The surface this binder covers is a patch of strands and adjoining loops, where aromatic rings and prolines sit beside charged side chains. It belongs to a DUF3168 domain-containing protein from Clostridium, and the sequence here may be just one domain of that protein. Everything we say about binding, structures and outcomes alike, comes from computed predictions rather than measurements.

The target sequence: MSKTIELRKLIVKLLKEVNKSVFYENANDKAEYPYIVYNLDNMNTVNYPRNDIILTIDVWDRNKDTVTVETLADKIEDILNMLNKPNEKSFPTFYLEDRMSIDDEDPLIRRRQLKFKIENYYIGG

The starting design, an 87-residue minibinder: NNYKKVMHQIDMITLKVKRKIVKVMKKGDSKKNKKKLKQLNKLHFKLLKHRRKLEKKYEKLKAKGKEDEGKYEIDEDLVKEAKELLQ

Structure prediction before any mutation:
């Protein structure tokens, strides 16, 4: 199994412990609040012995307050920051790099964005 | 500056520590293996912190246009600890 697909499987599994609704890249039109969208971007560095990846996670809610969106963001931070989960070929480590509130034209839309650096060391040989 | 050289040294040690962690995890759940794994995980965390500290120093100098002025040293206590644990 490719290391990218293995990494995505790990991320989805962990995010689904936080919220039932998790989407890669884009939510569909029927997505119900709250939901999570995540993206992976290579940092365009091919470094031996590791590959660096940016994981961007957006937590979306529609609510008059921010309790739900902040609670979900806190949970994501708690489970992912400094996480070490090896598989057969790689050993990624997750670091929280940034967490920010993003405003929307609709004042009831609550959005929190977390960015993690994933340092994915190649341990297989 | 010697940034890339030092960071590569840290990354190679970190790779070896990660490989050892996986090997010890495969040996089973004895008391000796659990103790070894705890020591390796602590070392692993120290290596990650050391790397992040040097990276932040580099980024700060780079933001000032002074990246060529940086001098970086690997933590030799971590190297010694790694040599002992990787045996």
């Amino acid at each position: 199994m490719s290391k990218t697909i293995e990494l995505r499987k790990l991320i989805v599994k962990l995010l689904k412990e936080v919220n039932k609704s998790v989407f890669y890249e884009n939510a569909n039109d029927k997505a119900e609040y709250p939901y999570i969208v995540y993206n992976l971007d290579n940092m365009n560095t091919v470094n031996y012995p590791r590959n660096d990846i940016i994981l961007t996670i957006d937590v979306w809610d529609r609510n008059k307050d921010t309790v739900t969106v902040e609670t979900l963001a806190d949970k994501i931070e708690d489970i992912l920051n400094m996480l070490n989960k090896p598989n057969e070929k790689s050993f990624p480590t997750f670091y929280l790099e940034d967490r920010m509130s993003i405003d929307d034209e609709d004042p009831l839309i609550r959005r929190r964005q977390l960015k993690f650096k994933i340092e994915n060391y190649y341990i297989g040989g | 500056n010697n940034y890339k050289k030092v960071m590569h040294q840290i990354d190679m040690i970190t790779l070896k520590v990660k490989r050892k962690i996986v090997k010890v995890m495969k040996k089973g759940d004895s008391k000796k293996n659990k103790k070894k794994l705890k020591q390796l995980n602590k070392l692993h965390f120290k290596l990650l912190k050391h790397r992040r500290k040097l990276e932040k120093k580099y980024e700060k100098l780079k933001a000032k246009g002074k990246e060529d002025e940086g001098k970086y040293e690997i933590d030799e206590d971590l190297v010694k600890e790694a040599k002992e644990l990787l045996q």

The binder's first helix lies along the target's Y48, P49, Y121, I123, F91 and P86. Its second helix faces the target's M82, N84 and Y95 and the charged R50, K117 and E119. Each candidate makes its mutations in the best design so far and is compared with that design.

## Candidate 1: T14D

With T14D, the binder is less likely to bind, by the model. Threonine in the first helix rests against the target's Y121, but with aspartate the model cannot place the binder reliably. A charge may be a poor neighbour for that ring, though we have no dependable structure to check. We keep threonine.

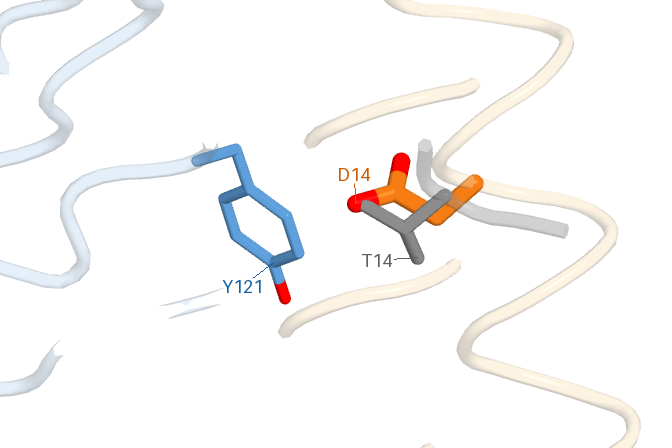
T14D beside the target's Y121, with the old side chain in gray, the new one in orange and the target in blue. These views use one predicted model apiece and draw its polar contacts as dashes; the text goes by what most predictions agree on, which may be fewer bonds.

## Candidate 2: K49R

K49R leaves predicted affinity about where it was. Neither side chain at this second-helix position stays in touch with the target, and both are positive, so little changes. Lysine stays.

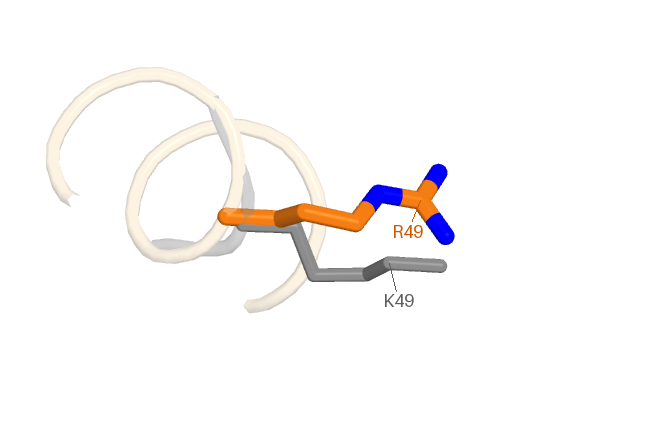
K49R, with no target residue near enough to draw.

## Candidate 3: L48V

L48V brings a predicted gain. Valine, like leucine, leans from the second helix onto the target's Y95. The binder's F45 now reaches Y95 too, while its K18 gives up a hydrogen bond to the backbone of the target's F91. The smaller side chain may let its neighbours settle differently. This becomes the best design so far.

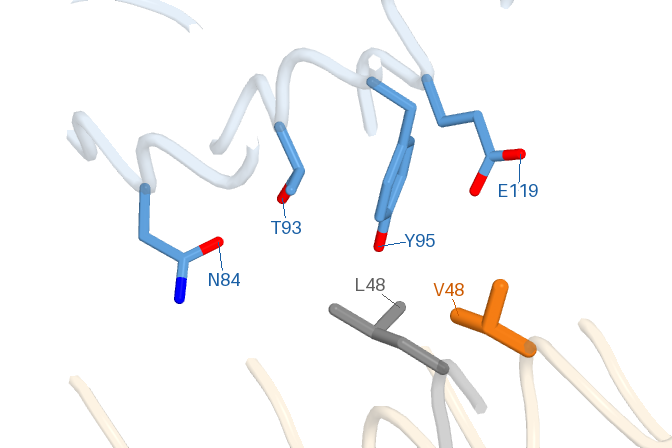
L48V among the target's N84, T93, Y95 and E119.

## Candidate 4: H8M

The modelled interaction gets weaker with H8M. Histidine in the first helix only grazes the target's Y48 and P49, and methionine does no more. The contacts do not explain the loss, and we keep histidine.

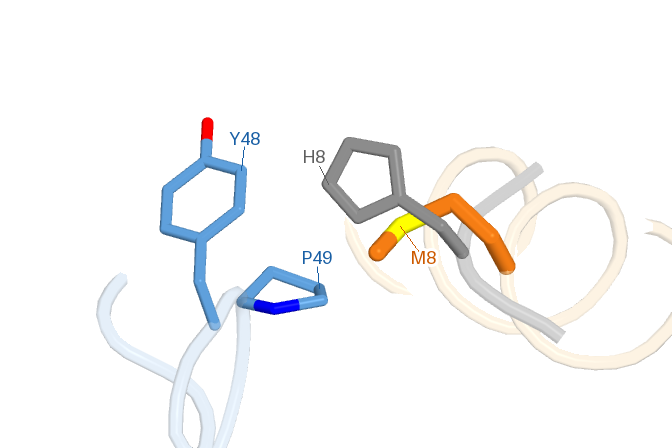
H8M near the target's Y48 and P49.

## Candidate 5: L15I

L15I makes predicted affinity fall sharply. Leucine in the first helix spans the target's P49, Y121 and I123, whereas isoleucine holds only P49. Salt bridges from the binder's D11 to the target's R50 and from its E55 to the target's K117 also disappear. The two side chains are equally hydrophobic, so shape is the likely cause: isoleucine branches closer to the backbone. Leucine stays.

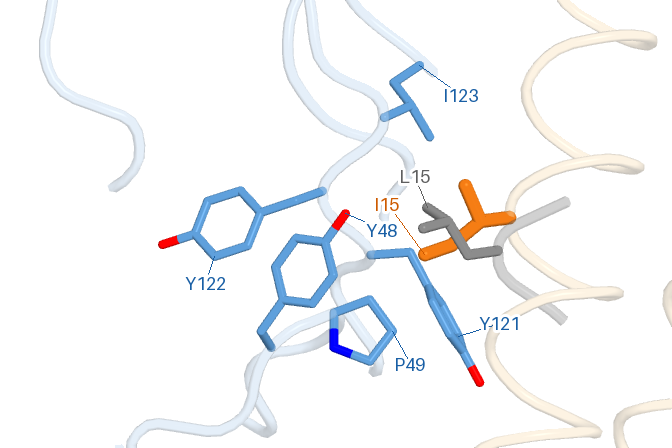
L15I with the target's Y48, P49, Y121, Y122 and I123.

## Candidate 6: K18R

For K18R, the result is a large predicted loss. Lysine in the first helix lies against the target's F91 and Y121 and hydrogen-bonds to T93. Arginine keeps all of that and adds hydrogen bonds to the target's backbone at F91 and E119, although the binder's F45 leaves the target's Y95. The contacts hardly explain so large a drop; perhaps arginine's broader tip is awkward to accommodate. We keep lysine.

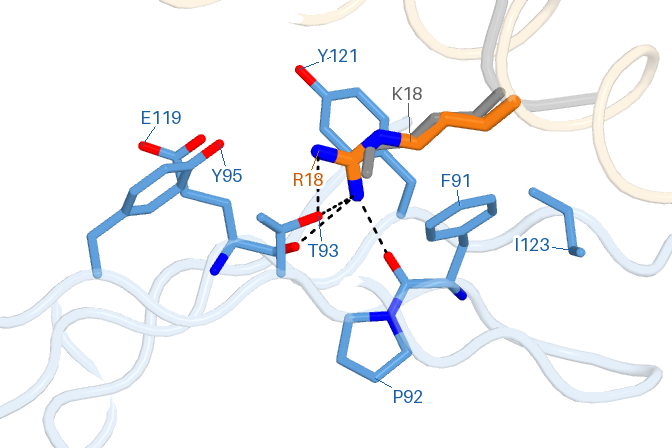
K18R among target residues including F91, T93, E119 and Y121.

## Candidate 7: E55D

Predicted affinity falls with E55D. Glutamate on the second helix forms a salt bridge with the target's K117, which aspartate only just reaches. The binder's R51 also comes away from the target's R50. The charge is the same, so the shorter chain probably matters. Glutamate remains.

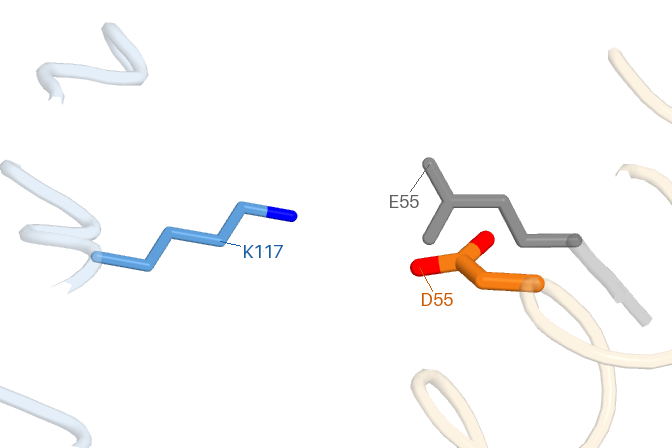
E55D and the target's K117.

## Candidate 8: F45W

F45W yields no clear predicted gain or loss. Phenylalanine in the second helix covers the target's M82 and Y95, and tryptophan covers M82 and T93, while the binder's H8 settles against the target's Y48. The site seems to accept either ring. We stay with phenylalanine.

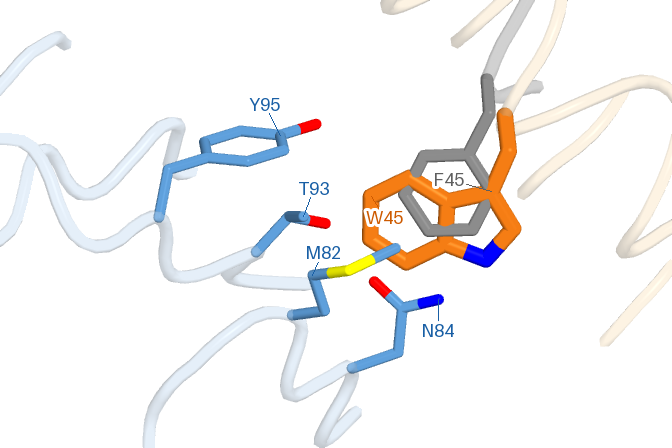
F45W with the target's M82, N84, T93 and Y95.

## Candidate 9: H44S

H44S makes the binder more likely to bind, by the model. Histidine on the second helix brushes the target's N84, T93 and Y95, while serine makes no lasting contact. The binder's D11 also loses its salt bridge to the target's R50. No new contact accounts for the gain, though removing a bulky, barely engaged ring may help. We carry serine forward alongside V48.

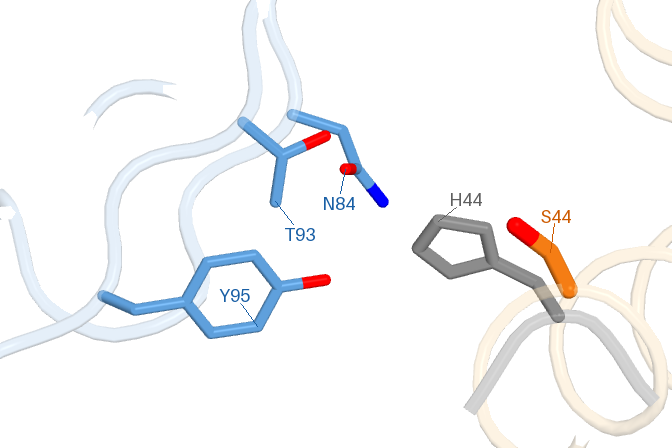
H44S near the target's N84, T93 and Y95.

## Candidate 10: M12K

With M12K, we see a predicted loss. Methionine in the first helix lies over the target's Y48 and P49, and lysine holds on to neither. The binder's L15 slips off the target's Y121, and its R52 comes near the target's K117, another positive charge. This loop apparently prefers a nonpolar partner, so methionine stays.

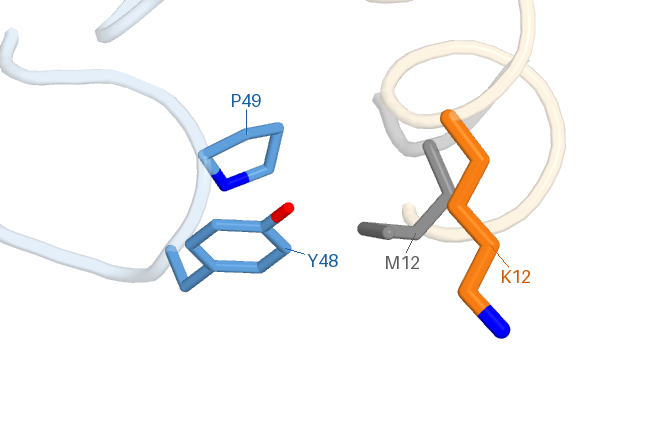
M12K beside the target's Y48 and P49.

## Candidate 11: L15Y

L15Y weakens the modelled interaction. Tyrosine keeps leucine's contacts with the target's P49 and Y121, and both touches and hydrogen-bonds to Y48. However, it loses the target's I123, and the binder's R19 loses its hydrogen bond to that residue's backbone. Polar contacts regained by the binder's D11 and K18 do not compensate. Both replacements for leucine let go of I123, which suggests that contact matters. We keep leucine.

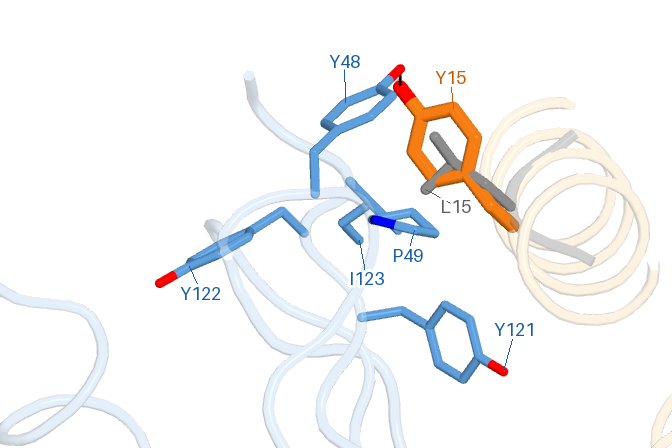
L15Y with the target's Y48, P49, Y121, Y122 and I123.

## Candidate 12: D11L and I21V

Together, D11L and I21V lower predicted affinity. Both lie in the first helix. Aspartate touches the target's P49 and Y121 and hydrogen-bonds to Y121, while leucine retains only P49. Valine still meets the target's F91, as isoleucine does. Elsewhere, the binder's L15 leaves the target's Y121, and its E55 loses the salt bridge to K117. The missing hydrogen bond is a plausible cause, but we cannot separate the mutations, and neither is kept.

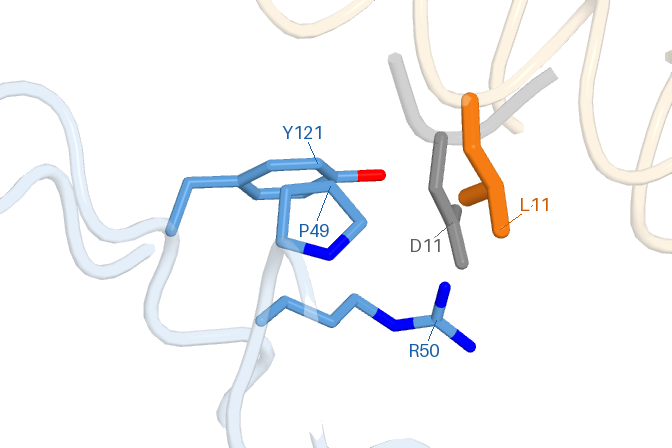
D11L with the target's P49, R50 and Y121.

## Candidate 13: K18H

K18H leaves the binder far less likely to bind, by the model. Histidine still touches the target's F91 and Y121, but the whole binder shifts. Its V48 and R51 move onto Y121, its D11 loses the hydrogen bond to that tyrosine, and its M12 leaves the target's Y48 and P49. A short, rigid ring may not fit where the flexible chain does. Lysine stays.

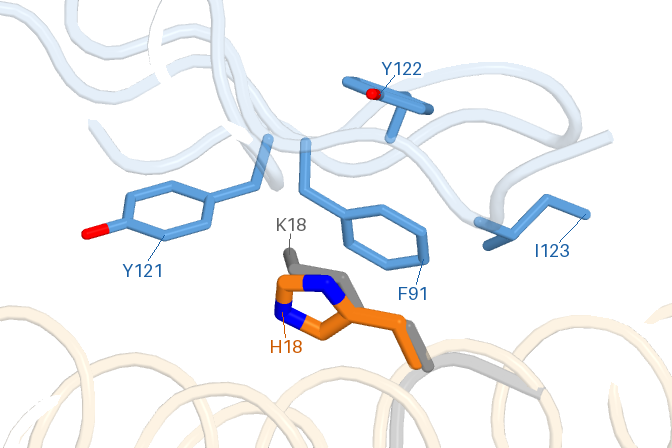
K18H with the target's F91, Y121, Y122 and I123, the old binder laid onto the new pose.

## Candidate 14: K26N and V48L

Predicted affinity rises with K26N and V48L. Neither lysine nor asparagine at binder position 26 holds a contact. The restored leucine lies against the target's T93 and Y121, rather than Y95, which valine touches. Meanwhile, the binder's L15 leaves the target's Y121, its R52 loses a salt bridge to the target's E97, and its E55 approaches the target's similarly charged D52.

Valine was favored earlier, so the preference may depend on neighbours such as the binder's new S44, or the gain may come from K26N. We cannot tell which. Both mutations join the best design so far.

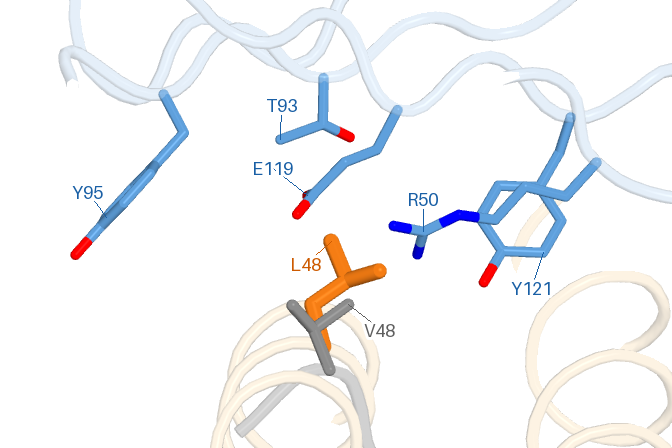
V48L among the target's R50, T93, Y95, E119 and Y121.

## Candidate 15: D11H and E55Q

D11H with E55Q gives a large predicted loss. The pair removes the aspartate that hydrogen-bonds to the target's Y121 and the glutamate that pairs with its K117, and the model finds no trustworthy arrangement for the complex. Losing polar anchors on both helices could explain this, but we cannot divide the blame. Both acidic residues stay.

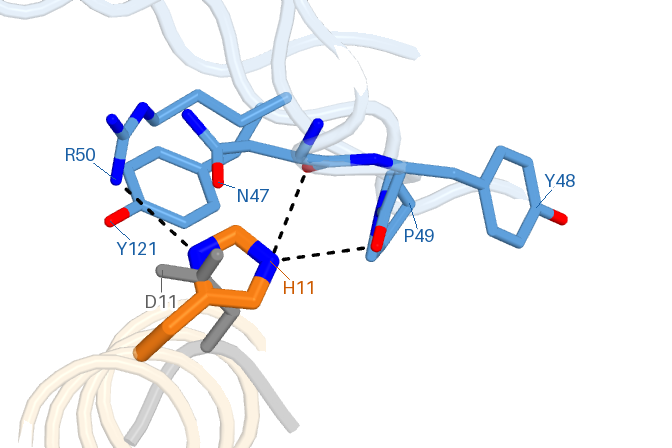
D11H near the target's N47, Y48, P49, R50 and Y121.

## Candidate 16: R51Y

After R51Y, the modelled interaction is weaker. Arginine on the second helix rests against the target's R50 despite their like charges, and tyrosine keeps the contact without the repulsion. But the binder's L48 moves from the target's T93 and Y121 to Y95, and its R52 loses a salt bridge to the target's E119. These changes may outweigh the polar contacts gained by the binder's D11 and S44. We keep arginine.

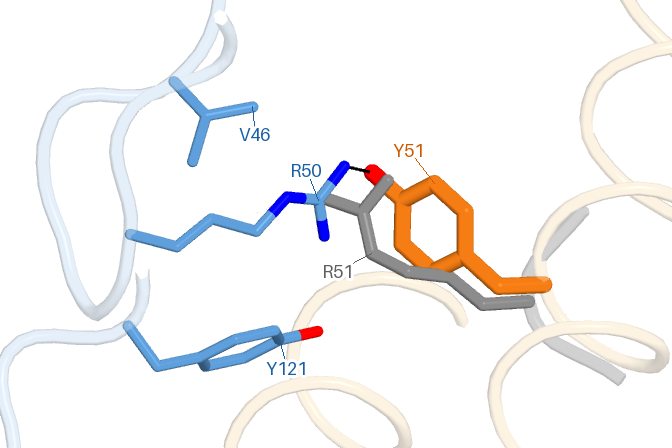
R51Y with the target's V46, R50 and Y121.

## Candidate 17: K18F

Predicted affinity drops steeply with K18F. Lysine here hydrogen-bonds to the target's N84 and T93 while lying against F91 and Y121. Phenylalanine preserves only the contacts with the rings. Since arginine fares badly even with hydrogen bonds, and histidine does too, the site probably needs lysine's slim shape as well as its charged tip. Lysine remains.

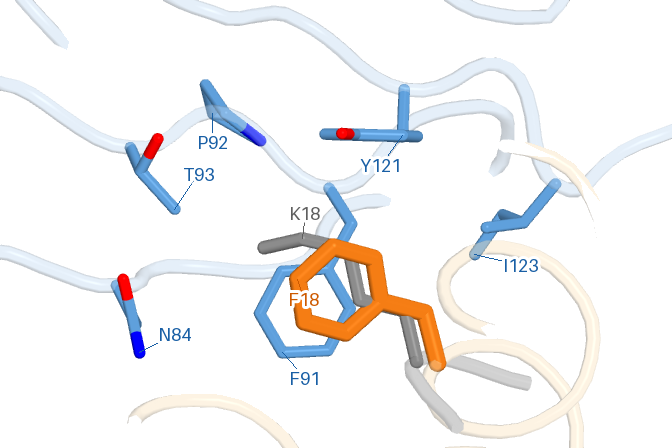
K18F among target residues including N84, F91, T93 and Y121.

## Candidate 18: R19K

R19K leaves the modelled interaction essentially unchanged. Both side chains reach from the first helix to the target's I123, but lysine lacks arginine's hydrogen bond to its backbone. That bond seems dispensable. With no clear gain, we keep arginine.

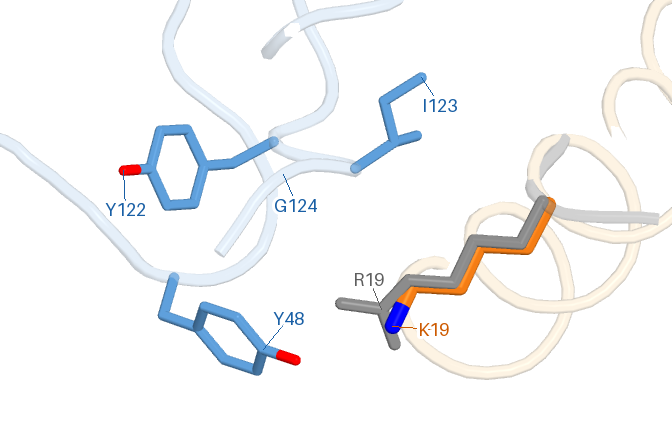
R19K with the target's Y48, Y122, I123 and G124.

## What this target wants

The best design overall is candidate 14: NNYKKVMHQIDMITLKVKRKIVKVMNKGDSKKNKKKLKQLNKLSFKLLKHRRKLEKKYEKLKAKGKEDEGKYEIDEDLVKEAKELLQ

It differs from the start only by K26N and H44S, yet it is far more likely to bind, by the model. Neither new side chain holds a contact with the target, so any benefit is presumably indirect.

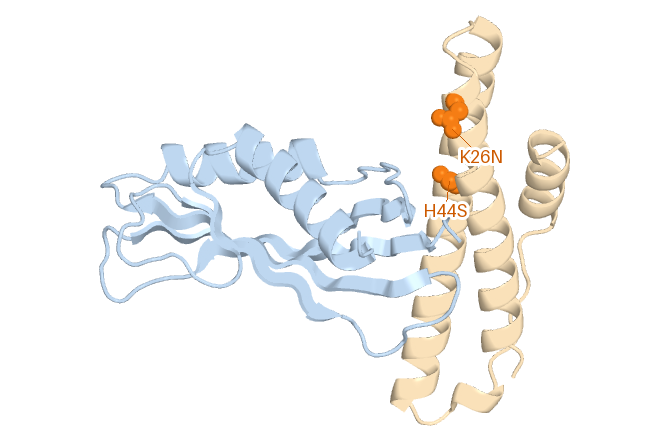
The whole final complex, with the target in pale blue, the binder in pale orange and the side chains that differ from the start as orange spheres.

On the binder's first helix, the predictions favor lysine at 18, against the target's F91 and Y121 and bonding to N84 and T93. They favor leucine at 15 for the target's P49 and I123, nonpolar methionine at 12 for Y48 and P49, and uncharged threonine at 14 beside Y121. The binder's D11 also looks worth keeping for its hydrogen bond to Y121, although it was only changed alongside other residues.

On the second helix, they favor small serine at 44, an aromatic ring at 45 over the target's M82, leucine or valine at 48 depending on context, arginine at 51, and glutamate at 55 to reach the target's K117.

The predictions argue against charges at binder positions 12 and 14, a shorter acid at 55, and, most strongly, isoleucine at 15 or arginine or a ring at 18. At those two positions, even a chemically similar side chain brings a large predicted loss.